Interviewer: How does a small protein grip a site that combines an exposed strand edge, a hydrophobic patch and nearby acidic side chains? That is the problem posed by this Peptidase M20 dimerisation domain-containing protein.

Target: MLIGHLDTVFPEGTVAEWSLSQDGENAYGPGVADMKSGQLNMFKALSQLPEDVADRLSICVCMNPDEEIGSIYSGDWLKGIASKSRYVLVAEAARADGSLVKARKGMASYKIEFKGKAAHAGNEPEKGISSITELAHWITTLNQETNFEIGTTLNFGVVKGGSAGNVVPDYASTVLDIRFWDNDDYARLEQKIQQMLENPSLQGIETELTREAHKPAFTPNEGSEKLMALIEKTGQDMGLDITWQAVGGGSDANLTGSLGVPTIDGLGPIGGAMHSRNEFLVLDSIEPRLTLLRNVLINLAETINR

Starting minibinder, 67 residues: MEIELDSLKDMIELAEKLFLEHAEKVLKEGLYTVNFQLDLIGKEIIIDVEIIDNNGVKQTTRLKKKR

Predicted structure:
């Protein structure tokens, strides 16, 4: 299975305002690195396969239109194909140092709204139920779950609430960002959040929790380690030193790798400044990454038909 | 138009051409979803393009060729 997304983060009409250009080392333009160059390399690699190699392979190329919004429409389609695949290769841009990607952090984003009861803080404070006090309890309790040794982080990035200093607040809200390498640790955190919803610190607080985004973590397994070893040998045979990174950003590799299907990402050309108007592609990386992808497919064919 | 496909290269070049035409259509028309799937299975190529329009109507176009 080969995956490359069609969409970019840029608004419609960006190409009319920001045209493709180059300076001899880099190409510049919307999606040149994320991930139009990887898509074109997939087609060219397939067109260059020896016919006897292609006859032995079963290759499915998937191009989805919605990766940059979380693959909300294509995700089940991608997972369905991945579950029938031995290997998944994702052609997102390589890292700046040329590294491929063996792992991507999981993430979840929550909007949390607390509804209490307003009262005058001096006259009738006992009739109020402070939404900000419940929010503070959530912050102090859940911040303790941050564990930098395992890469689990909880960040309350936005806080809103209250109307006046002399009023017990009846509304507060926050945005909680969770990052993790271990999907079971995230499942534990999700259970803790549900328990806090069911058991508010203050009686009479109504709490609304919305998970606005979620990607499971994707980490190496026995199958992906074998695929990594094959890619390393392929690189050595062509004089390319293959290196690996675990990265905090997500891709469609999170969807396939988290199912346990052997998945590798970062097989596209080298690029940087993605999701900005400074997005660039390293032109001299195009041919080596094309050759690597083609040779990986050839070597996979030899392992499948033994 | 009837195209004879004599080699893997010709089949992949056709697939790339169809991909680029549909990608351009998505960008111009603002379609909600276009899933492009290429299956290379032995001497056969199967190209599926699934389009979901603004009314939620699914349209699937399939091309199957053998070399």

Designer: Every structure and binding effect here is computed, not measured. The binder's second strand pairs with the target's through backbone hydrogen bonds to Ile59, Val61 and Met63, while its helix lies against the target's Phe43. The baseline is the best design so far, and each round is compared with it.

Interviewer: The first round makes A15Q and F36E. What do those binder residues touch?

Designer: Ala15 grazes the target's Phe43. Phe36 rests against Phe43 and Met63, and pairs with the Met63 backbone. Predicted binding is far weaker, with no reliable bound arrangement. Burying a charge among hydrophobic groups is probably costly, though Gln15 may contribute.

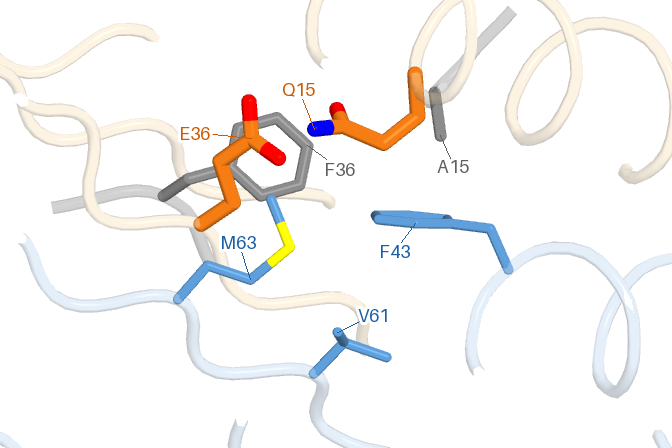
F36E and A15Q near the target's Phe43, Val61 and Met63, with old side chains gray, new ones orange and target residues blue. In every panel, a dashed line is a polar contact in that particular model; a bond that most other predictions lack is treated as absent in the text.

Interviewer: What about K9H with L38E?

Designer: Lys9 skims the target's Ser47, while Leu38 meets its Val61 through both backbone and side chain. The pair is expected to hurt badly, and the binder finds no dependable position. I suspect the glutamate, which would lose water beside a nonpolar partner.

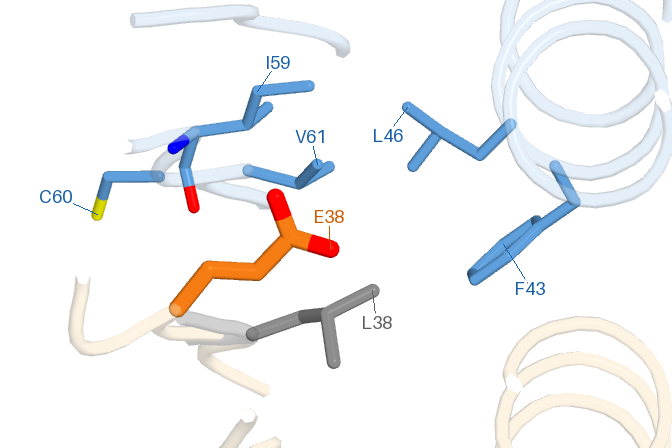
L38E, overlaid on the earlier pose, near the target's Phe43, Leu46 and Val61.

Interviewer: And I12Y with L40F?

Designer: Ile12 nestles against the target's Phe43, Leu46 and Ser47. The binder's Leu40 touches the target's Ile59 and pairs with its backbone. This comes out behind in the prediction, with uncertain placement. One or both rings may fit poorly.

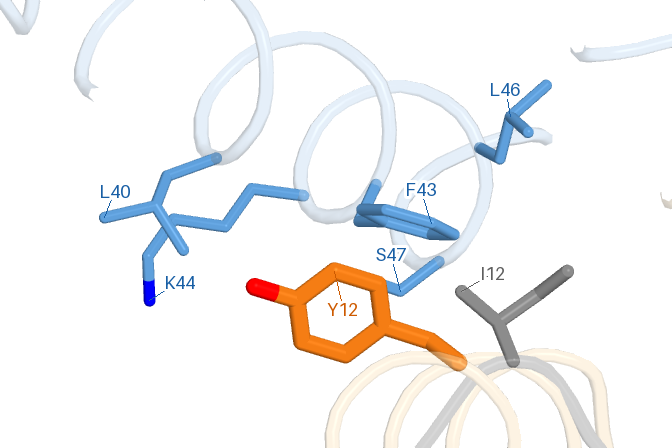
I12Y near the target's Phe43, Leu46 and Ser47.

Interviewer: How does Q37L fare alone?

Designer: Gln37 lies against the target's Cys60 and Trp77, and hydrogen-bonds to the latter. Predicted binding is weaker, and no convincing complex emerges. Leucine's side chain cannot hydrogen-bond, so the amide probably matters.

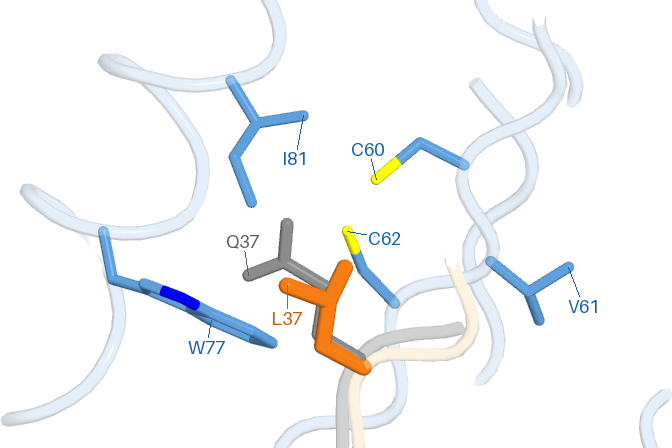
Q37L near the target's Cys60, Trp77 and Ile81.

Interviewer: What happens with E16F?

Designer: Glu16 leans on the target's Phe43. Predicted binding is essentially unchanged. The new ring reaches the target's Leu40 as well as Phe43, but the binder's Phe36 loses touch with Phe43, so gain and loss may cancel.

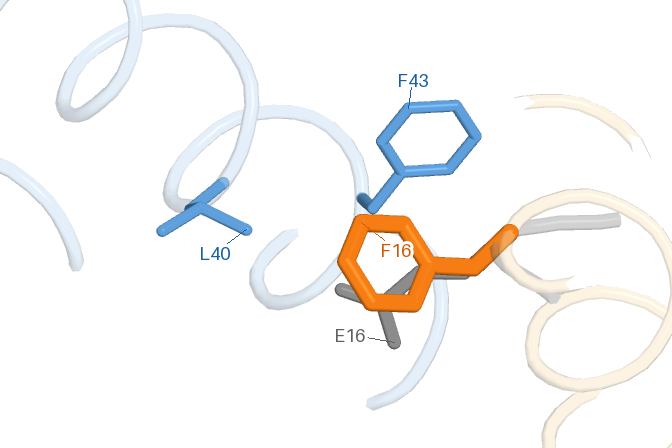
E16F beside the target's Leu40 and Phe43.

Interviewer: Next come L8W and A15M.

Designer: Leu8 brushes the target's Leu46, Leu49, Glu51 and Ala54, and Ala15 brushes its Phe43. The combination is expected to hurt, and leaves the binder's position unresolved. Light contact need not mean there is room for a larger side chain.

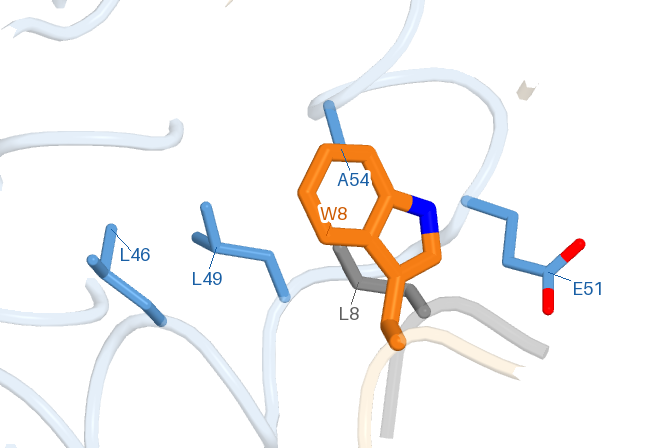
L8W, overlaid on the earlier pose, near the target's Leu46, Leu49, Glu51 and Ala54.

Interviewer: Suppose A15M accompanies F36Y.

Designer: These replace the alanine near the target's Phe43 and the ring against its Phe43 and Met63. The variant comes out behind in the prediction, without a trustworthy complex. Methionine could crowd the helix, or the tyrosine hydroxyl could lack a partner.

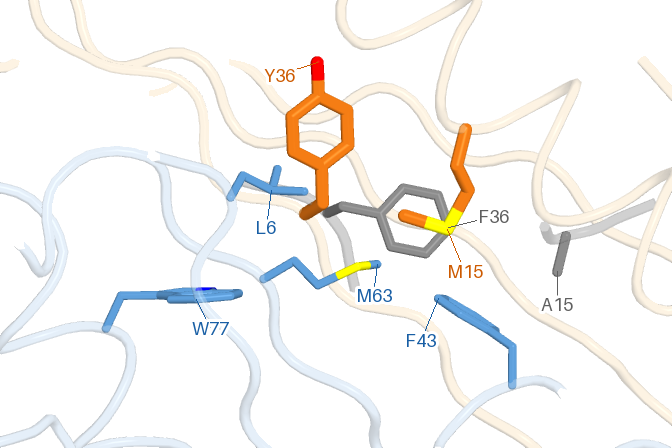
F36Y and A15M near the target's Leu6, Phe43 and Met63.

Interviewer: What of F19W with T33D?

Designer: Phe19 contacts the target's Leu6, Gln39, Phe43 and Met63, and Thr33 contacts its Pro65 and Tyr73. Predicted binding is far stronger, and both changes enter the baseline. Trp19 keeps those partners and adds the target's Leu40, while Asp33 retains only Tyr73. The larger ring plausibly fills the patch better, though neither change is tested alone.

Elsewhere, the binder's Leu8 settles against Glu51, its Tyr32 meets Pro65, and its Gly42 pairs with the Leu57 backbone. Its Arg67 loses salt bridges to Glu51 and Asp55, and its Phe36 slips off Phe43, although that contact reappears in later models.

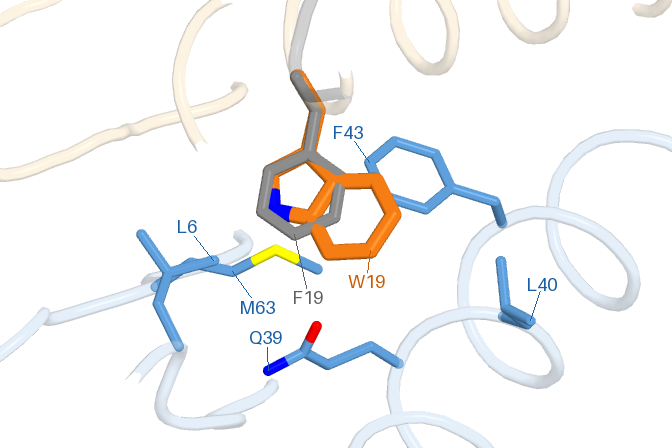
F19W among the target's Leu6, Gln39, Leu40, Phe43 and Met63.

Interviewer: Where does I45K act?

Designer: On the binder's third strand, where Ile45 lies against the target's Glu51 and Asp55. It is expected to help, and joins the baseline. Lys45 forms a salt bridge with Asp55, and a positive charge likely suits this acidic corner better than a hydrocarbon. That apparently outweighs some losses, including the contact between the binder's Leu40 side chain and the target's Ile59.

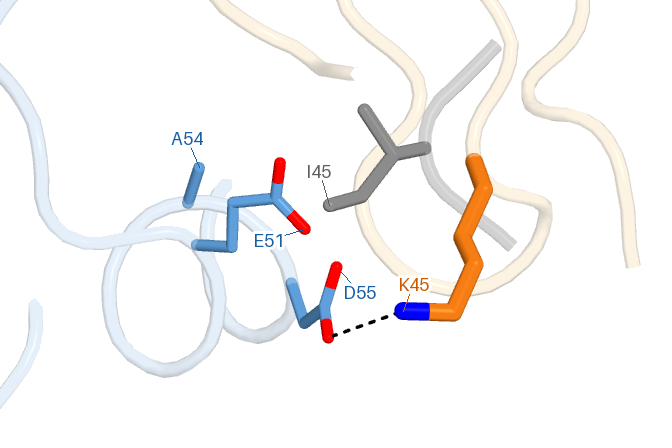
I45K near the target's Glu51, Ala54 and Asp55.

Interviewer: And L18M?

Designer: Leu18, in the helix, has no lasting contact with the target. The variant comes out level in the prediction. Methionine makes none either, which probably explains the tie, and the baseline stays.

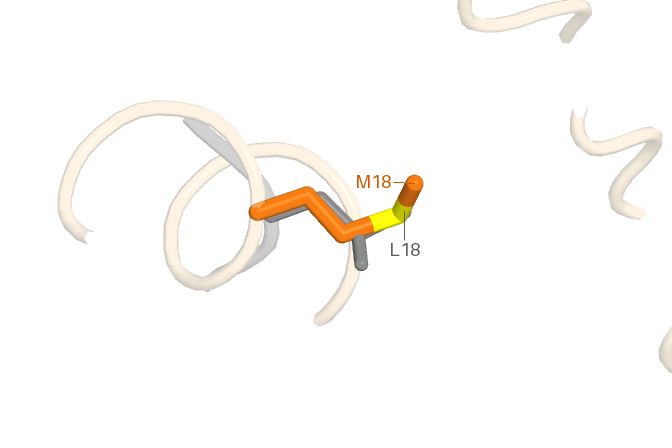
L18M, with no target residue close enough to draw.

Interviewer: How about L8P with V26S?

Designer: Leu8 now touches the target's Glu51 and hydrogen-bonds to it through its own backbone. Val26 rests on the target's Pro65. Predicted binding is much weaker, with no credible placement. Proline lacks a backbone NH and can distort a helix, while serine offers less nonpolar surface, so either could be responsible.

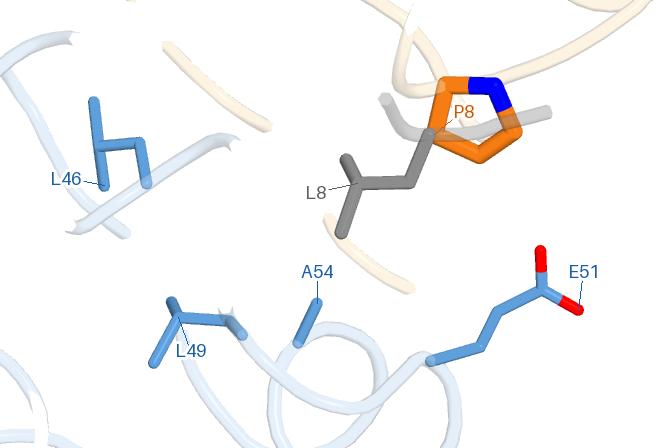
L8P near the target's Leu46, Leu49, Glu51 and Ala54.

Interviewer: Then E16A and F36L?

Designer: Both old residues touch the target's Phe43, and Phe36 also engages its Met63. This comes out far behind in the prediction. Ala16 still reaches Phe43. Leu36 keeps the backbone bond, but trades its side-chain partners for the target's Leu6. The helix shifts too, with Ile12 leaving Phe43 and Trp19 leaving the target's Leu40. Every variant replacing Phe36 trails, suggesting that its plain ring fits particularly well, although each carries another change.

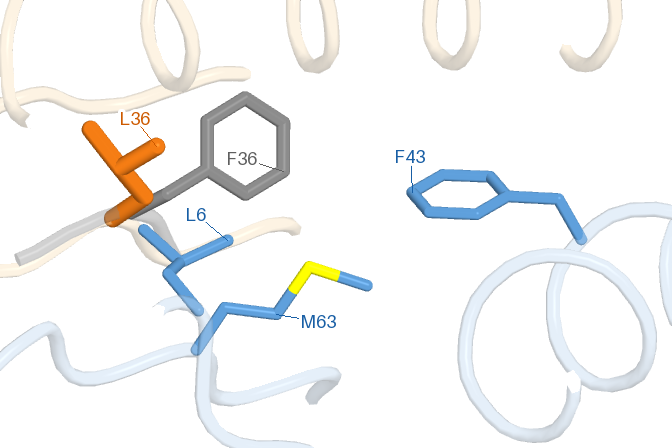
F36L near the target's Leu6, Phe43 and Met63.

Interviewer: What does L40D do?

Designer: The binder's Leu40 pairs with the backbone of the target's Ile59. The change is expected to hurt greatly. Asp40 loses that bond and merely grazes the target's Ser58. The binder's Gly42 and Lys43 lose their backbone pairing, and Lys45 swaps its salt bridge for a bond to the target's Ala54 backbone. Aspartate favors strands poorly, so it probably unzips this end of the interface.

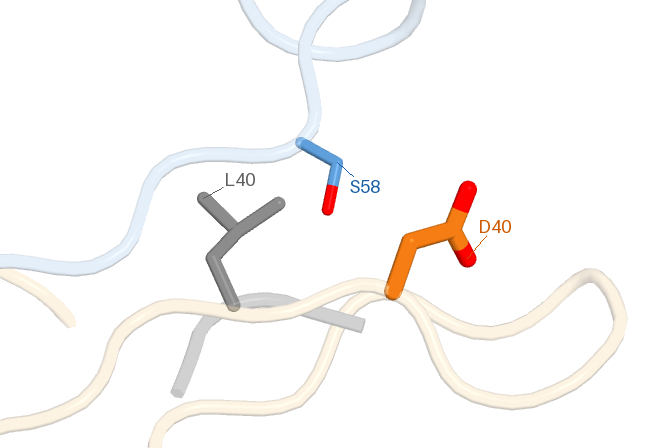
L40D near the target's Ser58, with the old binder overlaid on the new pose.

Interviewer: Consider S7D with A23R.

Designer: Ser7 only just reaches the target's Glu51, and Ala23 its Leu6. Predicted binding is far weaker, and no clear arrangement appears. Aspartate might repel Glu51, or arginine might crowd Leu6, but such faint contacts settle little.

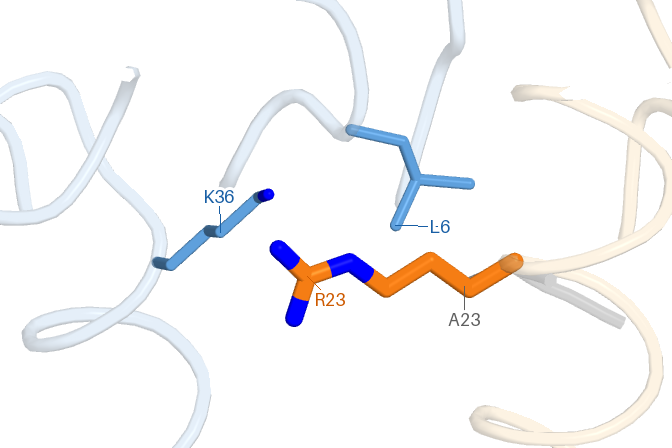
A23R, overlaid on the earlier pose, near the target's Leu6 and Lys36.

Interviewer: What if I12Y is paired with K43H?

Designer: Ile12 sits against the target's Phe43, Leu46 and Ser47, and the binder's Lys43 pairs with the target's Asp55 backbone. The pair comes out behind in the prediction. His43 preserves that bond, but Tyr12 loses Phe43. Despite new contacts elsewhere, the binder's Leu8 leaves Glu51 and its Trp19 leaves Leu6. Both Tyr12 variants trail, hinting that this ring displaces the helix.

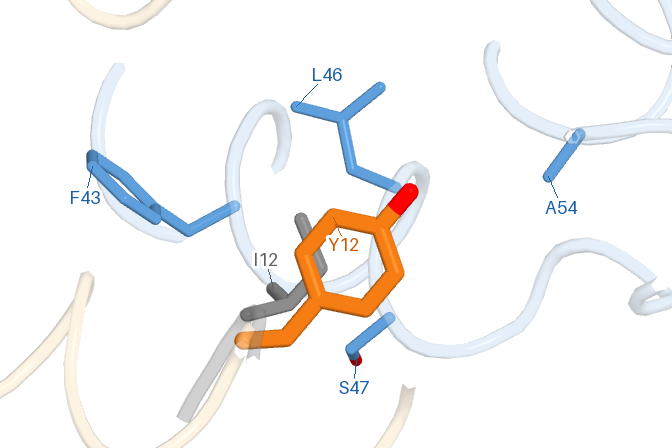
I12Y near the target's Phe43, Leu46, Ser47 and Ala54.

Interviewer: And D33S with L38M?

Designer: Asp33 touches the target's Tyr73, and Leu38 contacts and pairs with its Val61. Predicted binding is about the same, so neither is kept. Those contacts all survive. Methionine seems an adequate hydrophobic substitute, and the charge at position 33 looks dispensable.

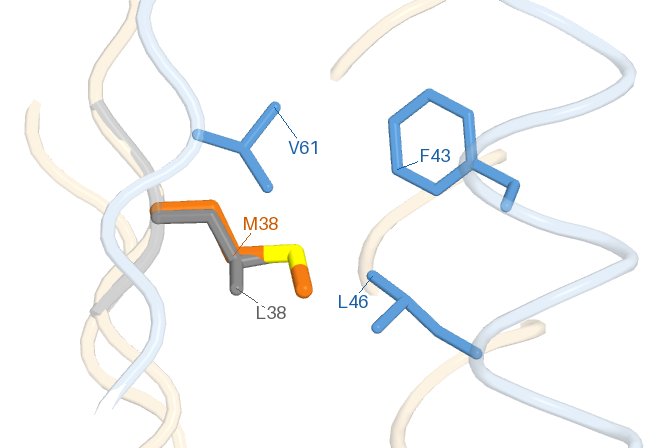
L38M near the target's Phe43, Leu46 and Val61.

Interviewer: What about K9M with L27S?

Designer: Lys9 skims the target's Ser47, and Leu27 its Leu6 and Glu12. The pair is expected to make little difference, and the baseline stands. Met9 still brushes Ser47, and Ser27 only Glu12, so both positions appear peripheral.

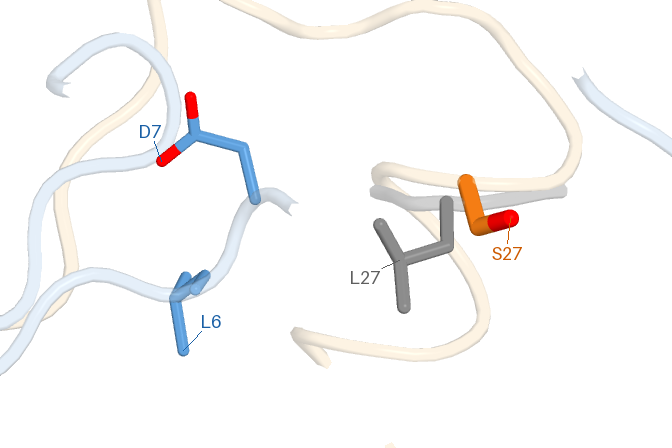
L27S near the target's Leu6 and Asp7.

Interviewer: Which design leads overall?

Designer: The one carrying F19W, T33D and I45K. Its predicted binding is far stronger than the starting design's, and its interface is modelled with confidence.

Final sequence: MEIELDSLKDMIELAEKLWLEHAEKVLKEGLYDVNFQLDLIGKEKIIDVEIIDNNGVKQTTRLKKKR

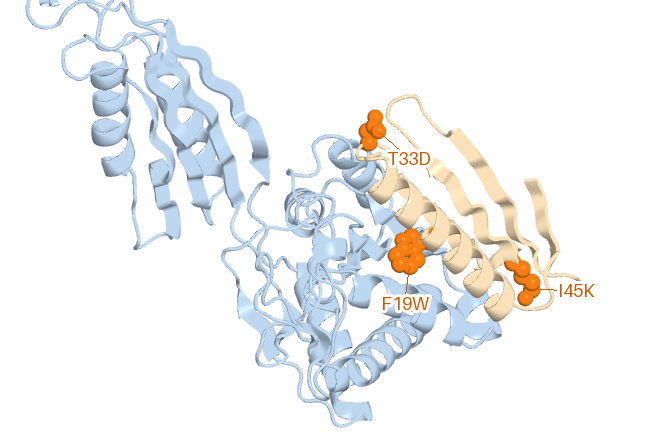
The final complex, with the target pale blue, the binder pale orange and side chains that differ from the start as orange spheres.

Interviewer: So what does this target want from a binder?

Designer: The predictions favor continuous backbone pairing from binder positions 36, 38, 40, 42 and 43 to the target's Met63, Val61, Ile59, Leu57 and Asp55. Along that strand, they prefer phenylalanine at 36, leucine or methionine at 38 and leucine at 40, with Gln37 hydrogen-bonding to the target's Trp77. On the helix, they favor Ile12 and a broad aromatic such as Trp19 over the patch around the target's Phe43. The target's acidic corner suits lysines, with Lys45 bridging to Asp55 and Lys65 to Glu51.

They argue against acids at binder positions 36, 38 and 40, and against losing the amide at 37. More tentatively, since these changes come in pairs, they discourage proline at 8 and extra bulk at 8, 12, 15 and 23.